# A minibinder against a phage gp6-like head-tail connector protein

The target is a phage gp6-like head-tail connector protein from Lachnospiraceae: MTAYVEYEFYANDYLNGKQNVIDEKDFSYWAFMASAEIARNTFNRIDTAAIPDEARYCCCEIAEKLCAFEKMKDDSGRILQSYGNDGETGTYMAGDMTENAVNNSIHKIIRKWLGNTGLLYCGV

The starting design is a 93-residue minibinder: SSFQIRLLVNLAEFILQMKSEEDRKEGIKVFAKVFKNSSFFDKLLKGLDEEDEKRLRSLVSELRKSIDNDDDAEKIASKLKELVDFFKEKFLQ

A model of the two together, with the target as the first chain:
């Protein structure tokens, strides 16, 4: 079973002494989620037998973003709502903006790591 | 939310395109663990009418049975594809 990155790369090469966001027990799930996002944006061009380092760093960063967002969702709807909470309309709008911000961040992360690799080219 | 459903559809499609039959089976088992979280599953059901709720329950049950019975990878993948098609139809416009 192959995500683009394993925990050892995340812990040693990506973090390199930084505080982790993803616990070891959860890493496989988030790495798969991130790999799926990269695969979609690279049109399944990445061969799992020869994964570029740029894709491995990209995968780690997206995985952290998704994990952090999921952790915020338990009670974070309340936290985000509390500074914008003036009714049901305000609550709904805040939630949508949060998901859009995460989605935009994923695309920015992909462009940052993979923009110079040719993997993002859409030949249409 | 449609965002979370889109992430899950993307994961399922990533799994289904894997060349190794063994990798597809293992990936589908990872995917199916999402539905063990009763809070997530309940939120999905809340957004559906009665007929669609029964359909979703059936699709998830059939996928779980296929995994538990250790069916052929092609059959298990077919059950995942049916579930993905349901997600696209009902949660992703």
């Amino acid at each position: 079973m192959t995500a683009y990155v394993e925990y050892e790369f995340y812990a040693n090469d990506y973090l390199n002494g930084k505080q982790n966001v993803i616990d070891e027990k959860d890493f496989s799930y988030w790495a798969f989620m991130a790999s799926a996002e990269i695969a979609r944006n690279t049109f399944n061009r990445i061969d799992t037998a020869a994964i570029p380092d740029e894709a491995r760093y990209c995968c780690c960063e997206i995985a952290e973003k998704l994990c952090a967002f999921e952790k915020m969702k338990d009670d974070s709807g309340r936290i985000l709502q509390s500074y914008g909470n003036d009714g049901e309309t305000g609550t709904y709008m805040a939630g949508d903006m949060t998901e859009n911000a995460v989605n935009n961040s994923i695309h920015k992360i992909i462009r940052k790591w993979l923009g110079n690799t040719g993997l993002l080219y859409c030949g249409v | 939310s449609s965002f979370q459903i889109r992430l899950l559809v993307n994961l399922a499609e990533f799994i289904l395109q894997m060349k190794s039959e063994e990798d597809r089976k293992e990936g589908i088992k990872v995917f199916a663990k999402v539905f063990k979280n009763s809070s997530f599953f309940d939120k999905l059901l809340k957004g559906l009418d009665e007929e669609d709720e029964k359909r979703l329950r059936s699709l998830v049950s059939e996928l779980r049975k296929s995994i538990d019975n250790d069916d052929d990878a092609e059959k298990i993948a077919s059950k995942l594809k049916e579930l993905v098609d349901f997600f696209k139809e009902k949660f992703l416009q």

The site is mostly helical. Binder helix 1 lays L7, L11 and F14 across a largely nonpolar stretch that includes target F32, M33, A36 and A39, while binder F3 sits against target F69, E99, V102 and N103. Binder helix 2 reaches target M1 and Y29. All structures and outcomes here are computed rather than measured, and real binding may differ.

## Helix 2 and the target's N-terminus

The first step is V30E, at a helix 2 valine that rests against target M1. This swap is expected to weaken the complex greatly, so the starting design remains the current lead.

The glutamate lies against target T2 and F32, and the binder shifts, losing the hydrogen bonds from its S1 to target E99 and its N10 to target E37. A likely reason is that a carboxylate is costly to remove from water, and a phenyl ring offers little in return.

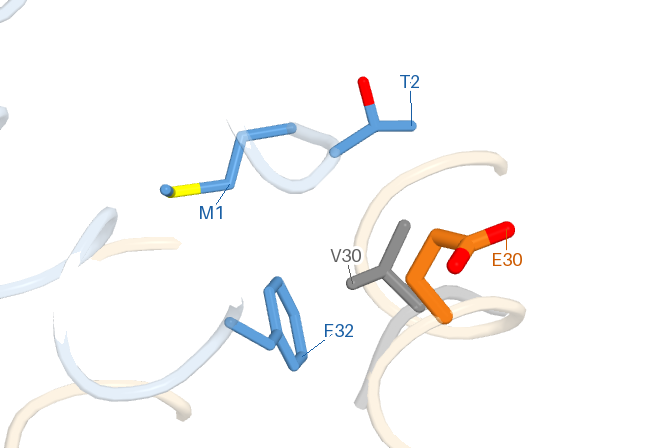
V30E with the old binder laid onto the new pose, showing the old side chain in gray, the new one in orange, and target M1, T2 and F32 in blue. Each close-up shows one of several predicted models, with close polar atoms joined by dashes; only those that persist from model to model count as bonds in the text.

## Along helix 1

L8V shortens a leucine that only grazes target Y29. Benchmarked against the current lead, the variant ranks higher for predicted binding, and L8V is carried forward.

V8 has no lasting contact with the target. Elsewhere, binder M18 and D23 meet target T2 and binder K33 meets target Y29, while binder D23 and E26 leave target M1. The benefit seems indirect, perhaps because a compact side chain lets the helices settle differently.

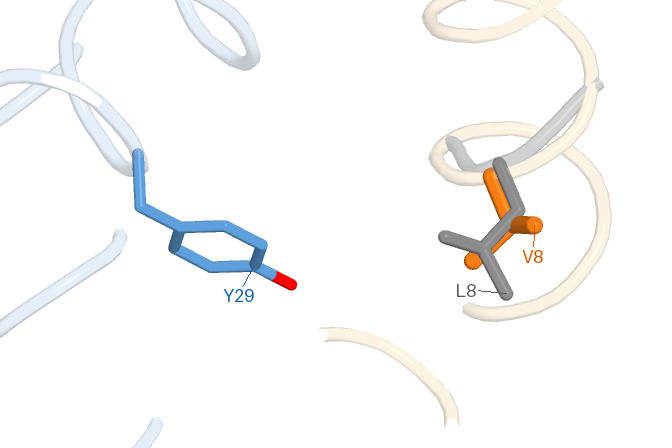
L8V beside target Y29.

Q4N removes a methylene from a glutamine that hydrogen-bonds to target K73. Swapping it in is predicted to leave a much weaker binder, and the current lead stands.

N4 hardly reaches target K73 or E99. Binder Q17 gains a hydrogen bond to target N44, but binder F3 leaves target I106, and binder R6 loses its salt bridge to target E37 and hydrogen bond to target N103. In this pose the amide probably needs glutamine's reach.

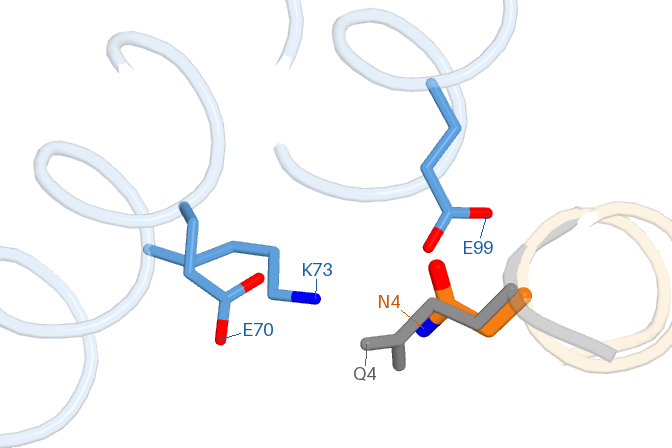
Q4N with target E70, K73 and E99.

V8M puts a long, flexible side chain in place of a valine with no regular target partner. The predicted outcome is a less stable complex, so valine stays.

M8 finds no partner either. Binder L11 gains target A36, but binder Q4 loses its hydrogen bond to target K73 and binder K33 leaves target Y29. Since valine outperforms both leucine and methionine, this position appears to suit a smaller side chain.

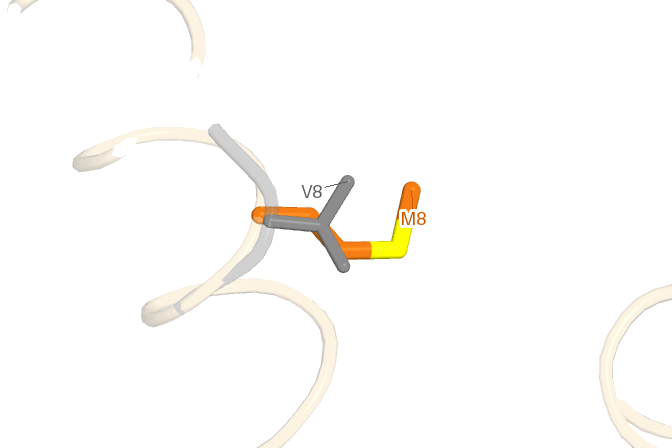
V8M, with no target residue near enough to be drawn.

L11I moves the branch point of a side chain that sits on target F32 and M33. Modelled binding goes up, and this design becomes the current lead.

I11 contacts target M33 and A36, and the binder repositions. Its S1 trades target E99 for hydrogen bonds to target E70 and contact with target K73, while its F3 leaves target N103 and I106. The two side chains are similarly hydrophobic, so the gain plausibly comes from shape and the new seating.

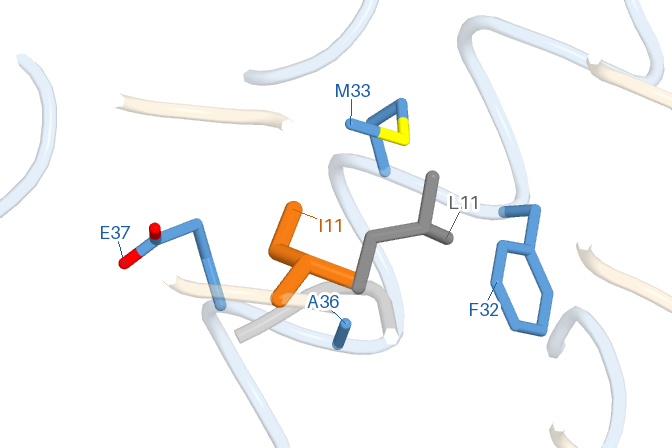
L11I among target F32, M33, A36 and E37.

## Around target E70 and along helix 2

The next step pairs S1Y with E26W. Binder S1 hydrogen-bonds to target E70 through backbone and side chain and touches target K73, while binder E26, in helix 2, rests on target T2. The result is predicted to be a far looser binder than the current lead, and neither swap is kept.

Y1 merely brushes target K73, and W26 does the same at target M1 and T2. Backbone hydrogen bonds from binder D23 to target M1 and binder N37 to target K25 also disappear. Losing serine's hold on target E70 is a plausible cost, but the two swaps cannot be separated.

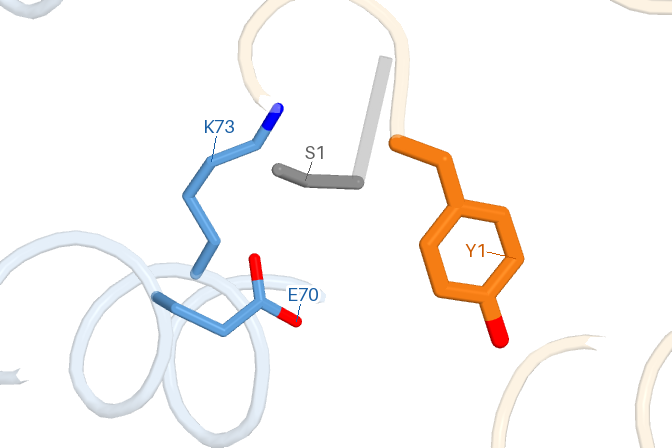
S1Y near target E70 and K73.

Q4W comes with V34T. Binder Q4 now hydrogen-bonds to target Y29 and lies against target Y29, W30 and E70; binder V34, in helix 2, covers target S28, Y29 and F32. The pair is expected to leave the complex about as stable as before, and is not adopted.

W4 spreads over target F69, E70, K73 and V102, while T34 keeps target S28 and Y29 but loses F32. Binder S1 loses its bonds to target E70, and binder F3 leaves target F69. The large ring may simply gain surface at its neighbours' expense.

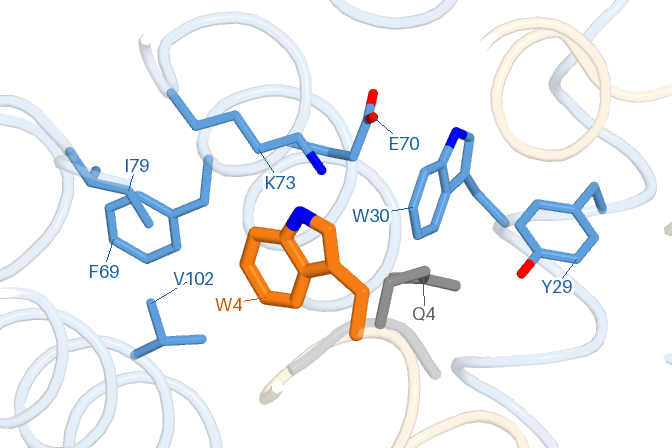
Q4W with target Y29, W30, F69, E70, K73 and V102.

K43S removes a helix 3 lysine that forms salt bridges with target E70 and D74. Compared with the current lead, the variant ranks about equally for predicted binding, so lysine stays.

S43 makes no persistent target contact, though binder S2 gains a hydrogen bond to target E99 and binder F35 meets target Y29. These gains may compensate, or the bridges may be worth little, as is common when water competes for the charges.

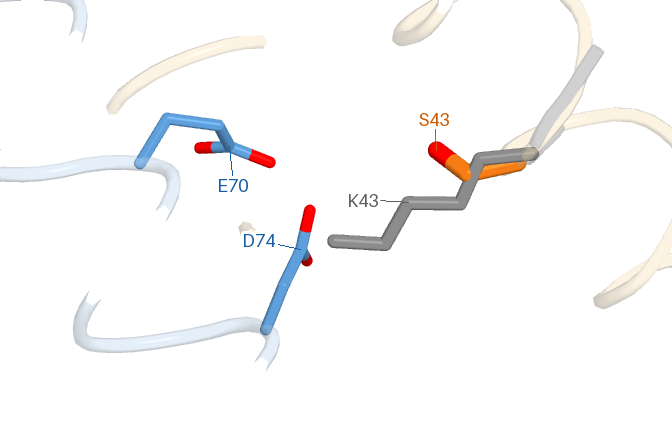
K43S with target E70 and D74.

## From the target's N-terminus across the central patch

M18L and D23S alter two binder residues at target M1: M18 touches it from a loop, and D23, in helix 2, shares a backbone hydrogen bond with it. Swapping in both is predicted to give about as good a binder, and the current lead is unchanged.

L18 only skims target N44, and S23 only skims target M1. Giving up the old contacts so cheaply suggests that they carry little of the interface.

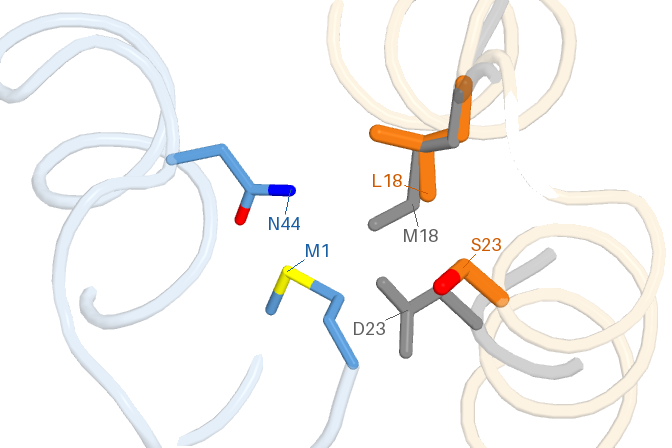
M18L and D23S with target M1 and N44.

I11N places an amide where isoleucine meets target M33 and A36. The computed outcome is a complex of much the same stability, and I11 is retained.

N11 keeps both contacts and adds hydrogen bonds to target R40 and the backbone of target M33. Those bonds may roughly repay the cost of burying a polar group. Elsewhere, binder V8 gains target Y29, while binder K43 loses its salt bridge to target E70.

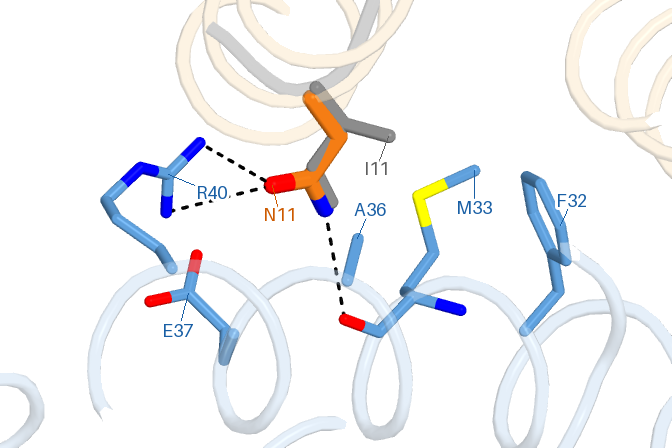
I11N among target F32, M33, A36, E37 and R40.

Q4N returns, now alongside G27A. Binder Q4 touches target Y29, W30 and E70 and hydrogen-bonds to the tyrosine, while binder G27, in helix 2, is just within reach of target M1 and F32. Predicted binding goes up, and both swaps enter the current lead.

N4 rests on target W30 and hydrogen-bonds to target E70 and the backbone of target L66. Binder F3 regains target N103 and I106, and binder S2 bonds to target E99. A27 adds no firm contact, although alanine generally stabilizes a helix better than glycine. Neither swap can take sole credit. Q4N alone fares badly in the earlier pose, so the shift with L11I may have brought new partners within asparagine's reach.

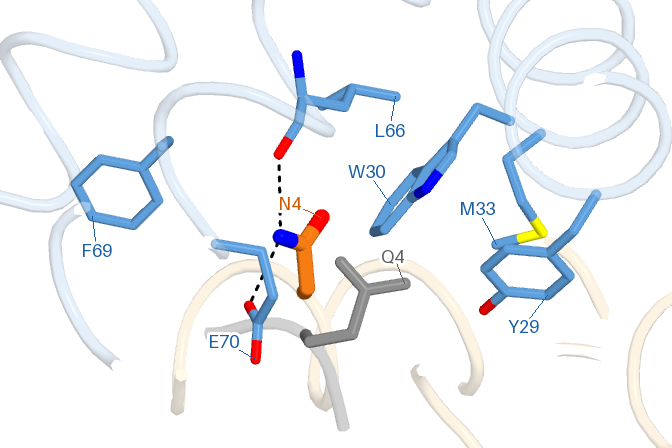
Q4N with target Y29, W30, M33, L66, F69 and E70.

E26Y replaces a glutamate that touches target M1 and T2 and hydrogen-bonds to the backbone of that methionine. The resulting design is modelled as about as tight a binder as the current lead, and is set aside.

Y26 keeps only the packing against target M1, and binder D23 loses its backbone bond there. Again, hydrogen bonds to the target's N-terminus look dispensable.

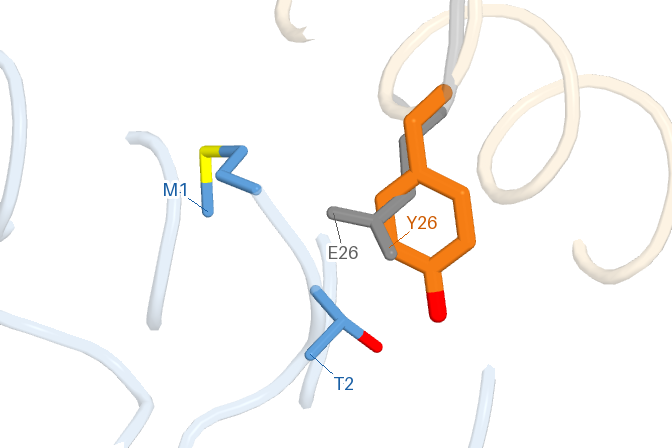
E26Y beside target M1 and T2.

## The nonpolar face and its flanks

F14L and F40A remove two aromatic rings. Binder F14, in helix 1, lies against target A39, R40 and N44, and binder F40, in helix 3, against target Y29, W30 and E70. Together the swaps are expected to weaken the complex, so both phenylalanines stay.

L14 reaches only target R40, and A40 only target Y29. Binder S1 and S2 lose contacts too. Reduced packing is the likely cause, though each ring's share is unknown.

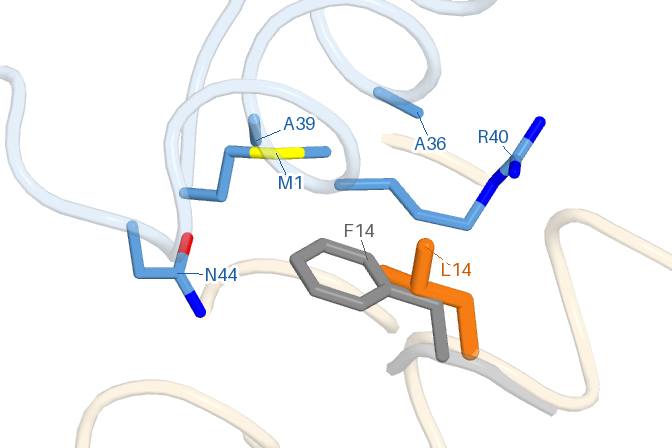
F14L with target M1, A36, A39, R40 and N44.

F14Y adds a hydroxyl to the ring that touches target A39, R40 and N44. Benchmarked against the current lead, it ranks about level for predicted binding, and F14 remains.

Y14 holds target A39 and R40 but not N44. Keeping the ring probably preserves the useful packing, while the hydroxyl finds no hydrogen-bond partner on the target.

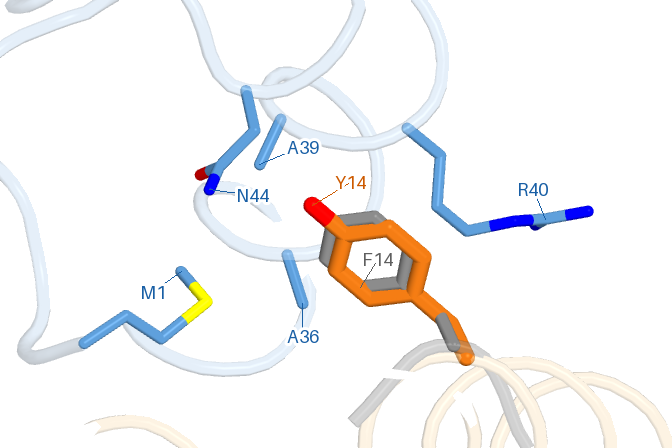
F14Y with target M1, A36, A39, R40 and N44.

L7K is combined with D23E. Binder L7, in helix 1, contacts target M33 and L66, and binder D23 has its backbone bond to target M1. Swapping in the pair is expected to leave a roughly equal binder, so neither is carried forward.

K7 forms a salt bridge with target E37 and a hydrogen bond to target N103, but sits near the like charge of target R40. E23 hydrogen-bonds to target N44. The polar gains plausibly offset the repulsion and the lost nonpolar packing.

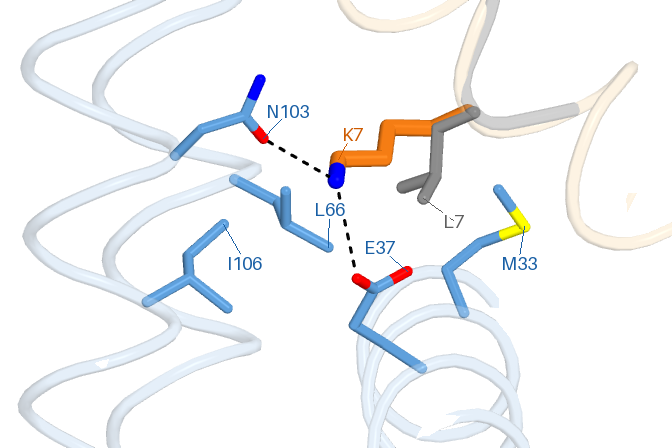
L7K with target M33, E37, L66, N103 and I106.

I11A comes with S38H. Binder I11 now nestles among target M33, A36, E37 and R40, while binder S38, in a loop, touches target Y29. The predicted outcome is a sharply destabilized complex, and the current lead stands.

A11 scarcely reaches target M33 and A36, and binder S1 loses its hold on target E70 and K73. H38 contacts target D26, Y29 and W30 and hydrogen-bonds to the tryptophan. Alanine probably leaves a gap that leucine, isoleucine and asparagine can fill, although the larger histidine could also disturb the fit.

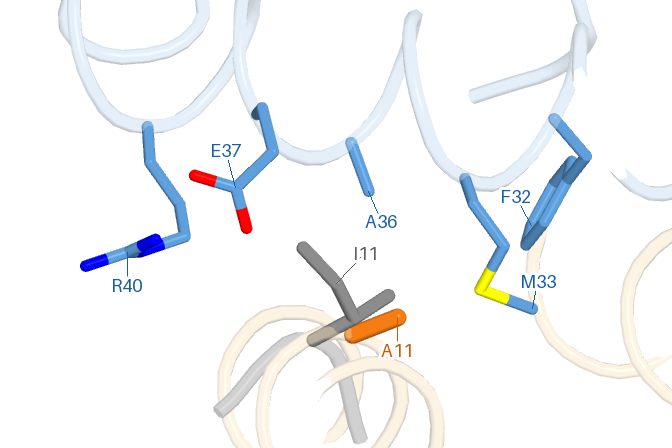
I11A among target F32, M33, A36, E37 and R40.

## The whole interface

The best design carries Q4N, L8V, L11I and G27A, and its predicted binding is far better than that of the start, with a confidently modelled interface.

Its sequence is: SSFNIRLVVNIAEFILQMKSEEDRKEAIKVFAKVFKNSSFFDKLLKGLDEEDEKRLRSLVSELRKSIDNDDDAEKIASKLKELVDFFKEKFLQ

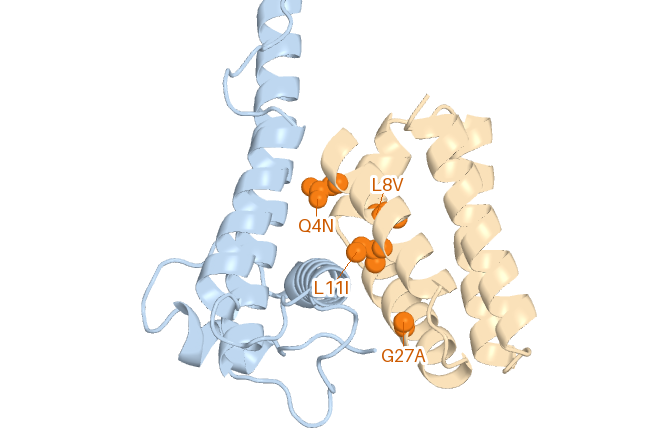
The final complex, with the target in pale blue, the binder in pale orange, and side chains that differ from the start as orange spheres.

The predictions favor an interface built on binder helix 1. Position 11 wants a medium-sized side chain against target M33 and A36, either isoleucine or an asparagine that finds hydrogen bonds. Position 8 does best with compact valine. Near target E70, the favored arrangement is small and polar, with binder S1 and N4, though asparagine is favored only in the later pose and together with A27. Binder F3, never swapped, fills the patch around target F69 and V102. Aromatic rings are favored at binder positions 14 and 40, judged as a pair, with tyrosine acceptable at 14.

Binder K43 and the contacts of positions 18, 23 and 26 with the target's N-terminus appear more forgiving. The predictions argue against glutamate at binder position 30, methionine at 8, bulky aromatics at 1 and 26 together, and alanine at 11 combined with histidine at 38. A new contact should always be weighed against those it displaces elsewhere.